Interviewer: How does a nanobody grip a surface where greasy side chains lie among charged and hydrogen-bonding ones? That is the problem at this site on a DUF6968 domain-containing protein.

The target sequence is MQADRLGKPLFTRTYHYGDGRKLVVRIWNPNKTQAPMFCWYQMGDGSLQRVPGVDPLGALFTAMRAIEMHLSYIRKNTDKELHWKGALPEGELGLPTFYPNDEKKD

The starting nanobody is EVQLVESGGGLVQAGGSLRLSCVASGINISGLALAWYRQPPGNERDWVATILGRLIFYADSVKGRFTVSRDNAKNTLYLQMNSLEPEDTATYYCWDQFREIWGQGTLVTVSS

Predicted structure:
């Protein structure tokens, strides 16, 4: 699926790498997805991604969680300075972070 | 260096069960978005299931019959397939959504 076939993103947000390059995150309206419901999103110039949900609100929430997990992955593995300008508190990525205690991780 | 390797496919009679494994190397699966897809002969890859943190989602066609689980100690994602039908015949793929990496696939054939 090409991004321009999805129309205008419902939401966008800009993050910054440590060197100042931008990472623009885009989320599309889930009510145009096929069954099961999907919410489409894009990390910068990367491939279109989708996550499932039971309904449009659930798919949107799941997309926000997937984006946060991906940003945290980038921060851990690629660029620890990845940030959202104006975050409160400082250093926050501004997306749901419902992390359980990962006691099963080796 | 980052790899996903599926195994556990084979021939099975309708009504039977199989457990597929997807072993990851070079990455820790506990913080990833992972999925199972399948490609029936002559068709496109279809979404089967997604695991995102503690959330697990299933396609309607497999809900109640297939179960995804994860073993972080073995860095392995599982797909338990029960009550298999001939329509489940496909090559099954593990997918890492963040790195956009596919495994090589494992063939499941369900005979009537």
């Amino acid at each position: 699926m090409q991004a321009d076939r999805l129309g205008k993103p419902l939401f966008t947000r800009t993050y910054h790498y440590g060197d100042g390059r931008k990472l623009v995150v885009r989320i599309w309206n889930p009510n145009k997805t096929q069954a099961p419901m999907f919410c489409w999103y894009q990390m910068g110039d990367g491939s279109l991604q989708r996550v499932p949900g039971v309904d449009p609100l659930g798919a949107l929430f799941t997309a926000m969680r997937a984006i946060e997990m991906h940003l945290s992955y980038i921060r851990k593995n690629t660029d620890k300075e990845l940030h959202w300008k104006g975050a409160l508190p400082e250093g926050e990525l501004g997306l749901p972070t419902f992390y359980p205690n990962d006691e099963k991780k080796d | 260096e980052v790899q996903l390797v599926e195994s556990g496919g084979g021939l099975v009679q309708a009504g039977g069960s199989l457990r597929l494994s997807c072993v990851a190397s070079g990455i820790n699966i506990s913080g990833l978005a992972l999925a199972w897809y399948r490609q029936p002969p002559g068709n496109e890859r279809d979404w089967v299931a997604t695991i995102l943190g503690r959330l697990i989602f299933y396609a309607d066609s497999v809900k109640g019959r297939f179960t995804v689980s994860r073993d972080n100690a073995k860095n392995t994602l599982y797909l338990q397939m029960n009550s298999l039908e001939p329509e489940d015949t496909a090559t099954y793929y593990c997918w890492d959504q963040f790195r956009e990496i596919w495994g090589q696939g494992t063939l499941v054939t369900v005979s009537s």

Designer: It has to cover nonpolar patches without stranding polar groups, across a helical face and the neighbouring strands and loops. Every structure and outcome here is computed from models of the complex, not measured. Numbering runs sequentially along each chain, with no antibody scheme. Each variant is compared with the working design, the best so far.

Interviewer: Take N28T with F57S. The binder's Asn28 has no steady contact, while its Phe57, in CDR2, rests on the target's Pro52 and Thr62. Would the pair be expected to raise or lower binding?

Designer: Lower it, most likely. The model cannot place this variant with confidence. Losing the aromatic ring may matter, but the pair doesn't separate the causes.

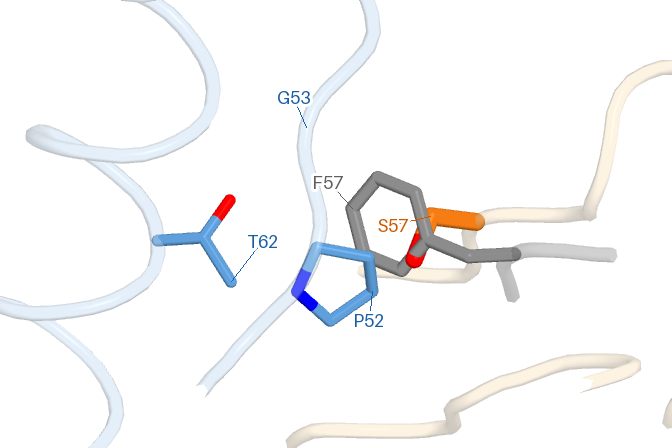
F57S near target Pro52, Gly53 and Thr62, with the old side chain gray, the new one orange and target residues blue. Only one of the repeated predictions is pictured each time, with dashes for its possible hydrogen bonds; the discussion ignores those that don't recur across predictions.

Interviewer: Do A33E and R99L give better predicted affinity? Ala33 in CDR1 grazes the target's Met69, and Arg99 in CDR3 lies against its Tyr73 and hydrogen-bonds to it.

Designer: No, poorer predicted affinity, again without a reliable pose. Leucine's side chain cannot hydrogen-bond, and glutamate may put charge somewhere unwelcome. Either could be responsible.

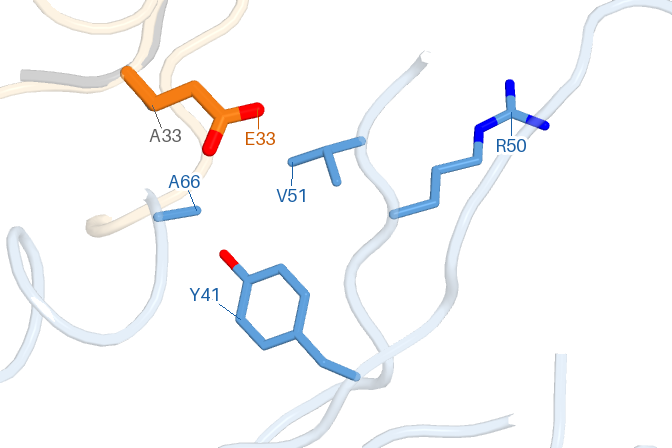
A33E with target Tyr41, Arg50, Val51 and Ala66.

Interviewer: Is F57S alone deleterious, replacing the ring on the target's Pro52 and Thr62?

Designer: Yes, severely so in the prediction, and no trustworthy pose emerges. Aromatic rings sit well against proline, and little serine presumably cannot cover that surface.

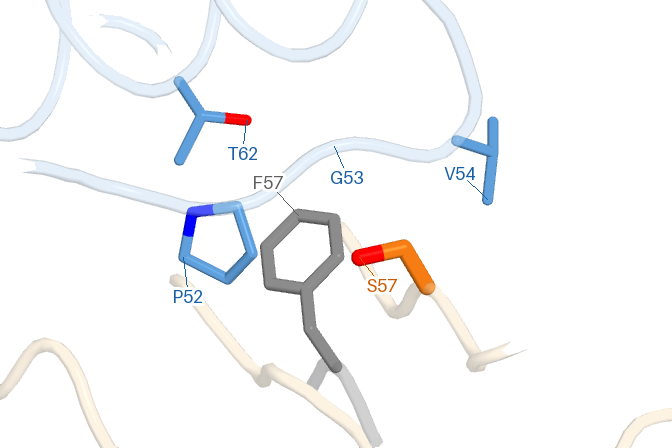
F57S with target Pro52, Gly53, Val54 and Thr62.

Interviewer: R99N changes the arginine that packs against and hydrogen-bonds to the target's Tyr73. Tell me whether it helps or harms.

Designer: It helps predicted binding and enters the working design. Asparagine makes the same kinds of contact, so those don't explain the gain. Perhaps a shorter, neutral side chain costs less to hold in place.

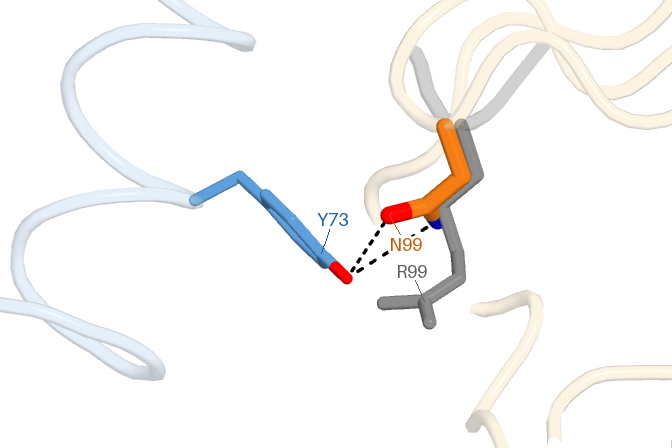
R99N beside target Tyr73.

Interviewer: In CDR1, Ile27 leans on the target's Tyr73 and Gly31 just brushes its Met69. What consequence do I27V and G31E have?

Designer: Modelled binding becomes stronger, and both are kept. Val27 stays on Tyr73. Glu31 lies along the target's Tyr73 and Lys76, forms a salt bridge with that lysine and hydrogen-bonds to Asn77. Those additions are a plausible cause, though valine's share is unknown.

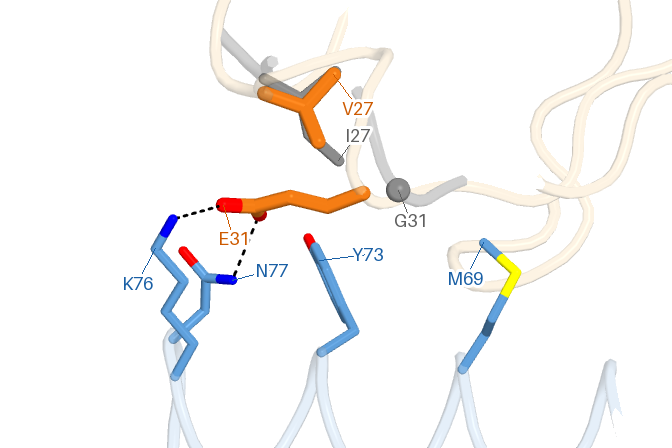
G31E and I27V with target Met69, Tyr73, Lys76 and Asn77.

Interviewer: Would G53N with E100L be expected to raise or lower binding? The binder's Gly53 hardly meets the target's Met69, and its Glu100 hydrogen-bonds to the side chain and backbone of target Ser47.

Designer: Lower it, the model predicts. Binder Asn53 and Leu52 gain contact with the target's Phe98, but Leu100 merely rests on Ser47, and binder Gln97 loses a backbone hydrogen bond to target Gln49. The added packing may not repay the lost polar contacts.

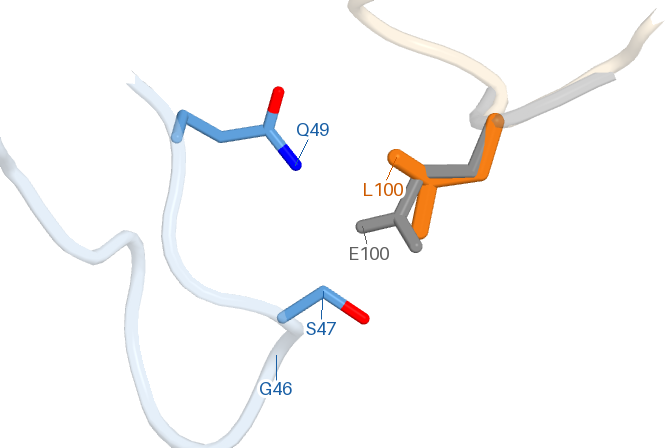
E100L with target Gly46, Ser47 and Gln49.

Interviewer: The binder's Ala33 now has no steady partner, and its Arg54 lies against the target's Asp102. Do A33L and R54G improve computed affinity?

Designer: Yes, predicted affinity is better, and both carry forward. Leu33 lightly touches the target's Tyr41, Val51 and Ala66, while Gly54 makes no lasting contact. Binder Phe57 gains target Gly53, Gln97 trades its backbone hydrogen bond with target Gln49 for one to the backbone of Arg50, and Glu100 loses its bond to Ser47's backbone. The binder may seat better, but the contacts give no clear explanation.

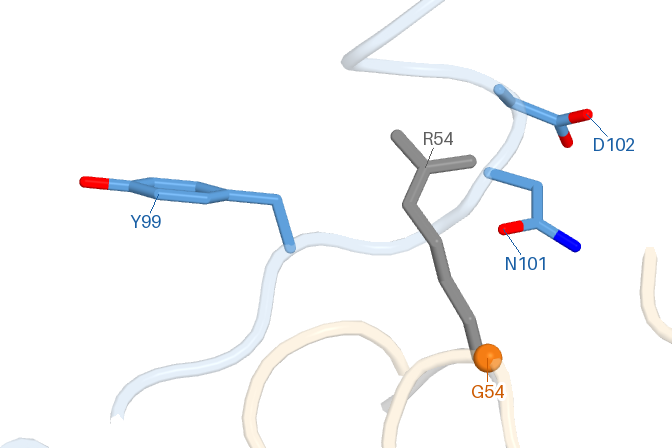
R54G with target Tyr99, Asn101 and Asp102.

Interviewer: Is L55M with N99S deleterious? Leu55 skims the target's Arg65, and Asn99 has its packing and hydrogen bond with target Tyr73.

Designer: Yes, it is predicted to be. Met55 settles on the target's Arg65 and Tyr99, but Ser99 scarcely reaches Tyr73, and binder Glu31 slips from Tyr73 and Asn77. Serine may be too short to support that region.

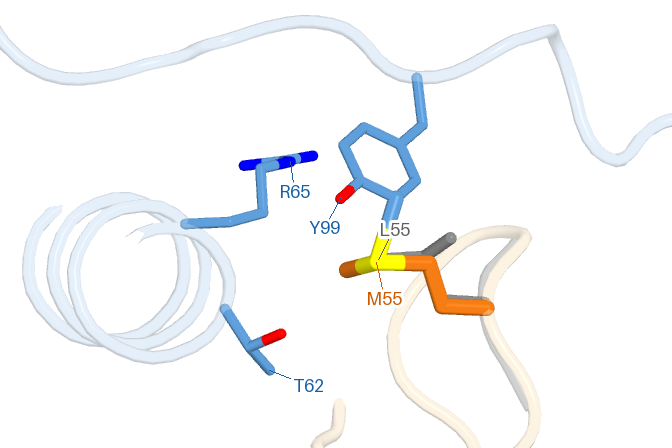
L55M with target Thr62, Arg65 and Tyr99.

Interviewer: Do E31Y and L52S help or harm? Glu31 engages the target's Tyr73, Lys76 and Asn77, and Leu52 in CDR2 covers its Arg65, Ala66 and Met69.

Designer: They harm predicted binding. Tyr31 keeps only packing on Lys76. Ser52 leaves the helix to touch and hydrogen-bond to the target's Tyr99, while binder Leu33 closes on Ala66. Both the lost salt bridge and the lost nonpolar cover probably count.

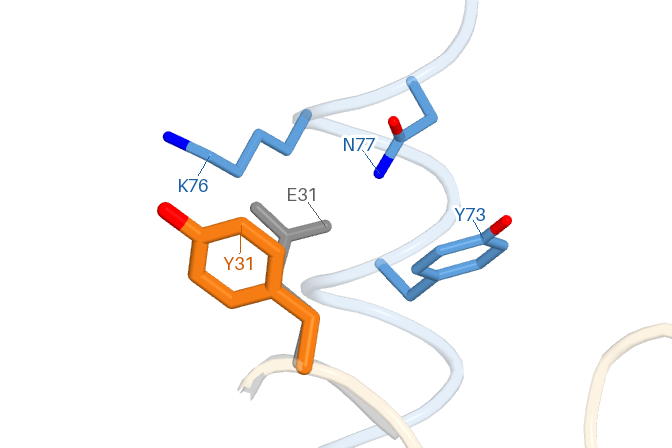
E31Y with target Tyr73, Lys76 and Asn77.

Interviewer: What follows from L52Q with F57V? Leu52 sits on that same helical patch, and Phe57 spans the target's Pro52, Gly53 and Thr62.

Designer: Modelled binding becomes much weaker. Gln52 still contacts Ala66 and Met69 and hydrogen-bonds to Thr62's backbone, but Val57 reaches only Pro52. A new hydrogen bond apparently cannot offset a smaller footprint and an amide on a greasy patch.

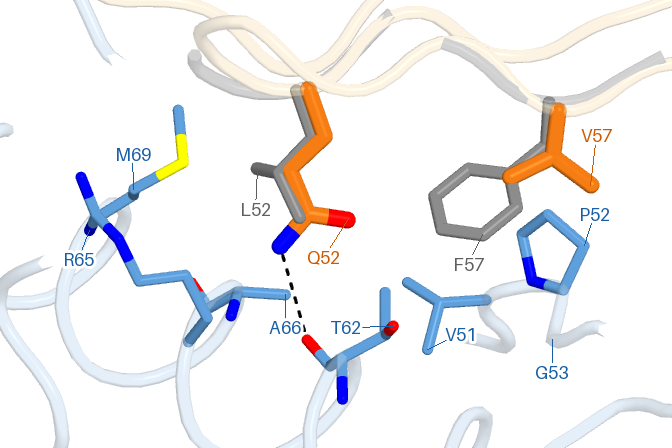
L52Q and F57V with target Val51, Pro52, Gly53, Thr62, Arg65, Ala66 and Met69.

Interviewer: Is E31N with N99L predicted to raise or lower binding? Glu31 pairs with the target's Lys76, and both old residues touch its Tyr73.

Designer: It is expected to lower it sharply. Asn31 only grazes the target's Met69 and Tyr73, with no link to Lys76 or Asn77. Leu99 packs on Tyr73 without a hydrogen bond. Losing polar anchors at both positions probably loosens this end of the interface.

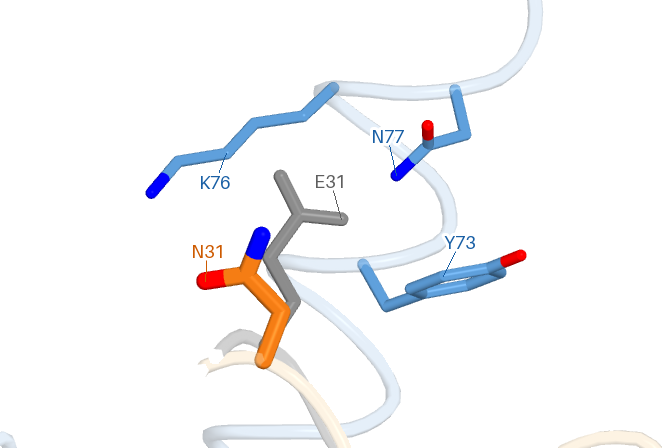
E31N with target Tyr73, Lys76 and Asn77.

Interviewer: Leu32 rests on the target's Tyr73, and the binder's Phe98 lies across Met69, His70 and Tyr73. Do L32E and F98I give better modelled affinity?

Designer: No, poorer computed affinity. Ile98 keeps those partners, but Glu32 makes only glancing contact with Met69 and Tyr73. Binder Val27 and Glu31 come off Tyr73, and Glu31 stops packing on Lys76. The charge may unsettle CDR1, although isoleucine could contribute.

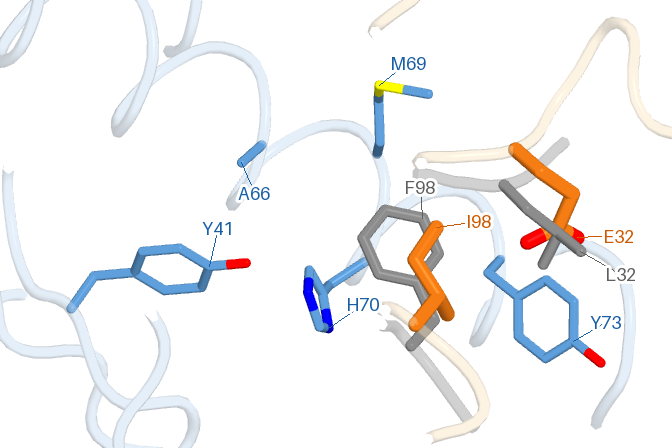
F98I and L32E with target Tyr41, Ala66, Met69, His70 and Tyr73.

Interviewer: Is L33P with F98P deleterious? Leu33 brushes the target's Tyr41, Val51 and Ala66, and the binder's Phe98 covers Met69, His70 and Tyr73.

Designer: Yes, strongly, the prediction says, and the pose shifts. Pro33 meets Ala66 and Met69, while Pro98 retains only His70. Proline restricts the backbone and removes its hydrogen-bond donor, so both loops may be distorted.

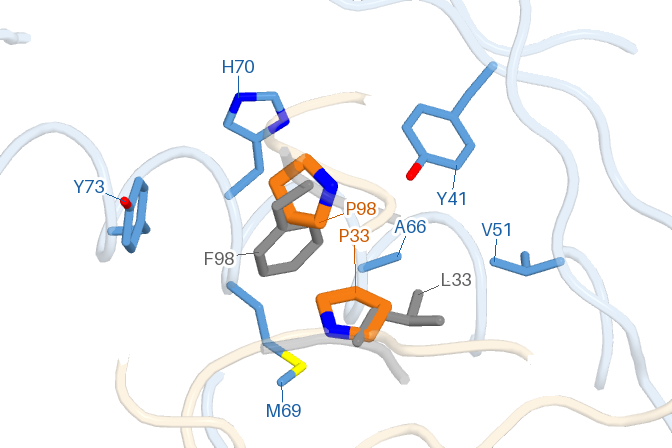
F98P and L33P with target Tyr41, Val51, Ala66, Met69, His70 and Tyr73.

Interviewer: L52D alone replaces the leucine on the target's Arg65, Ala66 and Met69. Does it help or harm?

Designer: It harms predicted binding greatly. Asp52 makes only faint contact with the target's Thr62, Arg65, Met69 and Tyr99, and forms no salt bridge despite the nearby arginine. This patch seems to want nonpolar cover, and a carboxylate is costly to strip of water.

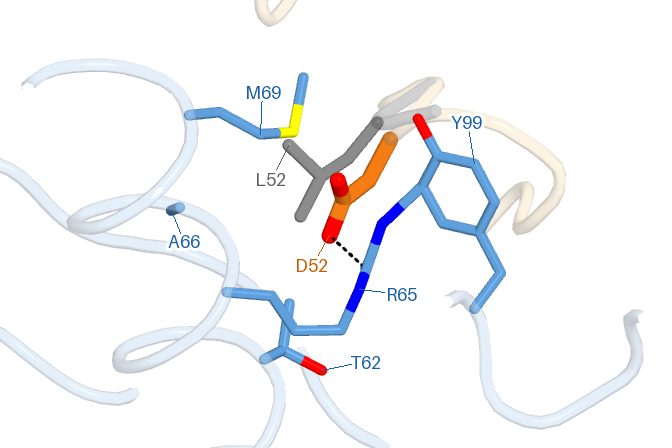
L52D with target Thr62, Arg65, Ala66, Met69 and Tyr99.

Interviewer: What is the consequence of L32D with L52N, changing the leucines on the target's Tyr73 and on its Arg65, Ala66 and Met69?

Designer: Binding is predicted to become far weaker. The pose is too uncertain to read contacts from, but making both leucines short and polar plausibly removes much of the grip on the helix.

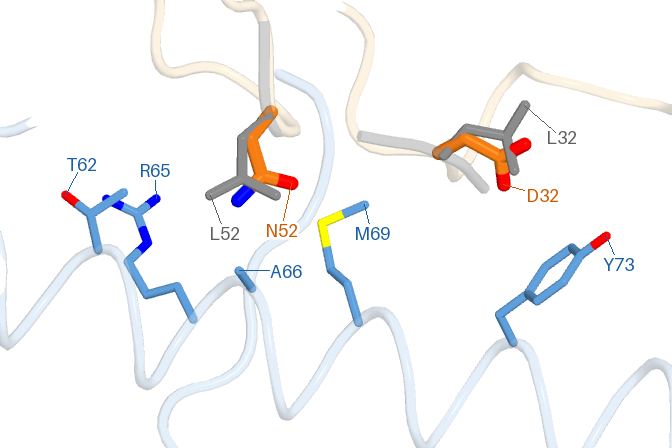
L52N and L32D, laid onto the earlier design's pose, with target Thr62, Arg65, Ala66, Met69 and Tyr73.

Interviewer: Would L52I with F98N be expected to raise or lower binding? The binder's Leu52 and Phe98 flank the target's Met69, one toward Arg65 and Ala66, the other toward His70 and Tyr73.

Designer: Lower it, by the prediction. Ile52 keeps leucine's partners and adds target Thr62, and binder Leu33 gains Ala66. But Asn98 barely reaches its patch, and binder Gln97 loses a hydrogen bond to target Gln49. The missing ring is the likelier cause, though it isn't isolated.

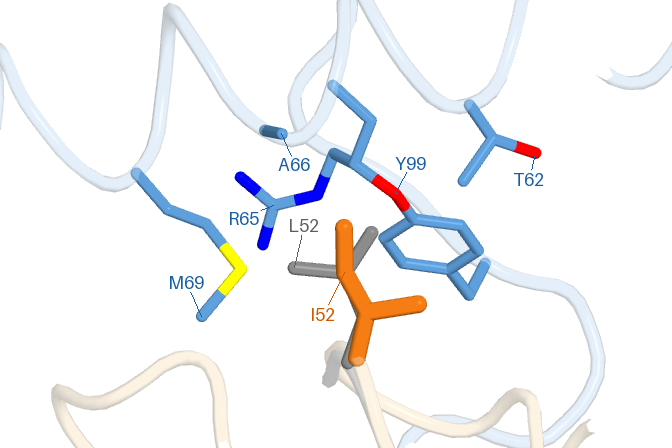
L52I with target Thr62, Arg65, Ala66, Met69 and Tyr99.

Interviewer: Does F57P give better predicted affinity than the phenylalanine across the target's Pro52, Gly53 and Thr62?

Designer: No, poorer affinity in the model. Pro57 touches only Pro52. Binder Leu33 and Leu52 pick up target Ala66 and Thr62 respectively, yet that seems not to replace the broad aromatic face.

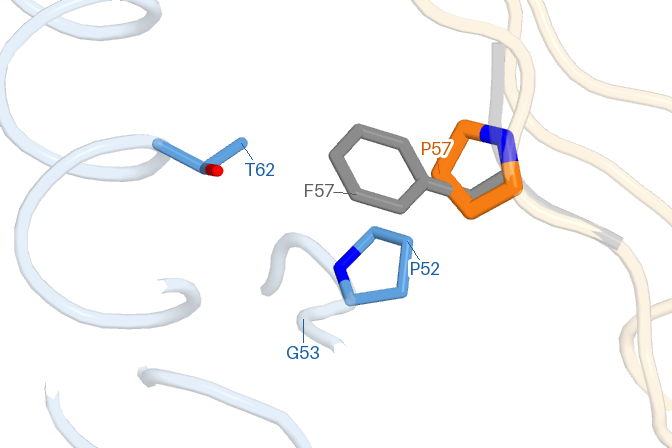
F57P with target Pro52, Gly53 and Thr62.

Interviewer: Is T50P with L52I deleterious? Thr50 sits against the target's Pro52, and the binder's Leu52 against Arg65, Ala66 and Met69.

Designer: Yes, the predicted loss is large. Pro50 stays on the target's Pro52, but Ile52 moves to target Val51, Thr62 and Phe98. Binder Phe57 leaves target Gly53, and hydrogen bonds from binder Gln97 to Arg50's backbone and from Glu100 to Gln49 disappear. Isoleucine held the helical patch in the earlier pairing, so proline may be reshaping CDR2.

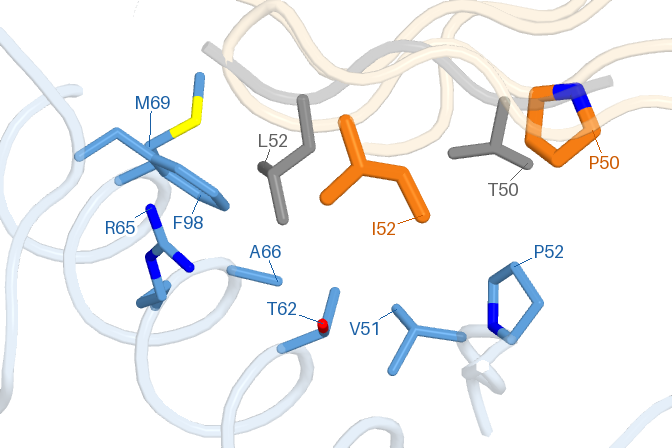
L52I and T50P with target Val51, Pro52, Thr62, Arg65, Ala66, Met69 and Phe98.

Interviewer: Gln97 in CDR3 packs against the target's Gln49 and hydrogen-bonds to it, to Tyr41 and to Arg50's backbone. Does Q97L help or harm?

Designer: It harms predicted binding. Leu97 keeps the packing on Gln49 but none of the hydrogen bonds. Similar bulk apparently isn't enough where the target offers polar partners.

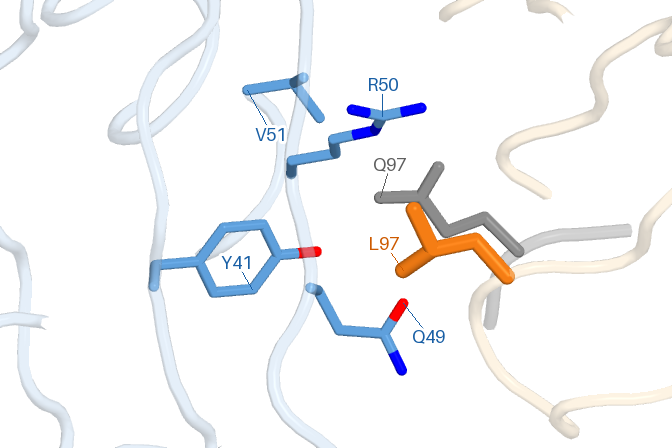
Q97L with target Tyr41, Gln49, Arg50 and Val51.

Interviewer: Which design comes out best overall?

Designer: The one carrying I27V, G31E, A33L, R54G and R99N. It is predicted to bind far better than the start, with a confidently modelled interface.

Its sequence is EVQLVESGGGLVQAGGSLRLSCVASGVNISELLLAWYRQPPGNERDWVATILGGLIFYADSVKGRFTVSRDNAKNTLYLQMNSLEPEDTATYYCWDQFNEIWGQGTLVTVSS

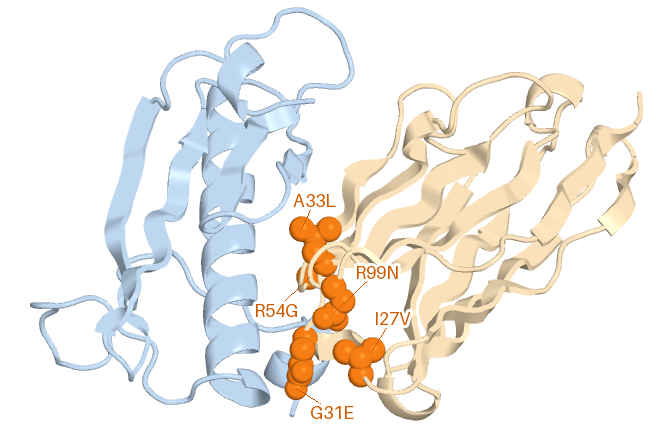
The whole final complex, with the target pale blue, the binder pale orange and the side chains that differ from the start as orange spheres.

Interviewer: So what does this target want from a binder?

Designer: The predictions favor a nonpolar core with polar anchors around it. The binder's Leu52 and Phe98 cover the helix around target Met69, and its Val27 and Leu32 rest on target Tyr73. An aromatic ring at binder position 57 covers target Pro52, alongside Thr50 and the framework's Trp47, which also reaches target Pro36 and Phe38 and is never varied.

For anchors, they favor the binder's Glu31 toward target Lys76 and Asn77, its Asn99 on Tyr73, its Gln97 against Tyr41, Gln49 and Arg50, and its Glu100 by Ser47 and Gln49.

Single mutations give the firmest guidance: prefer asparagine to arginine at 99, and avoid serine or proline at 57, aspartate at 52 and leucine at 97. Paired mutations argue more tentatively against acids at 32, prolines at 33, 50 or 98, and trading the other polar anchors for hydrophobic side chains.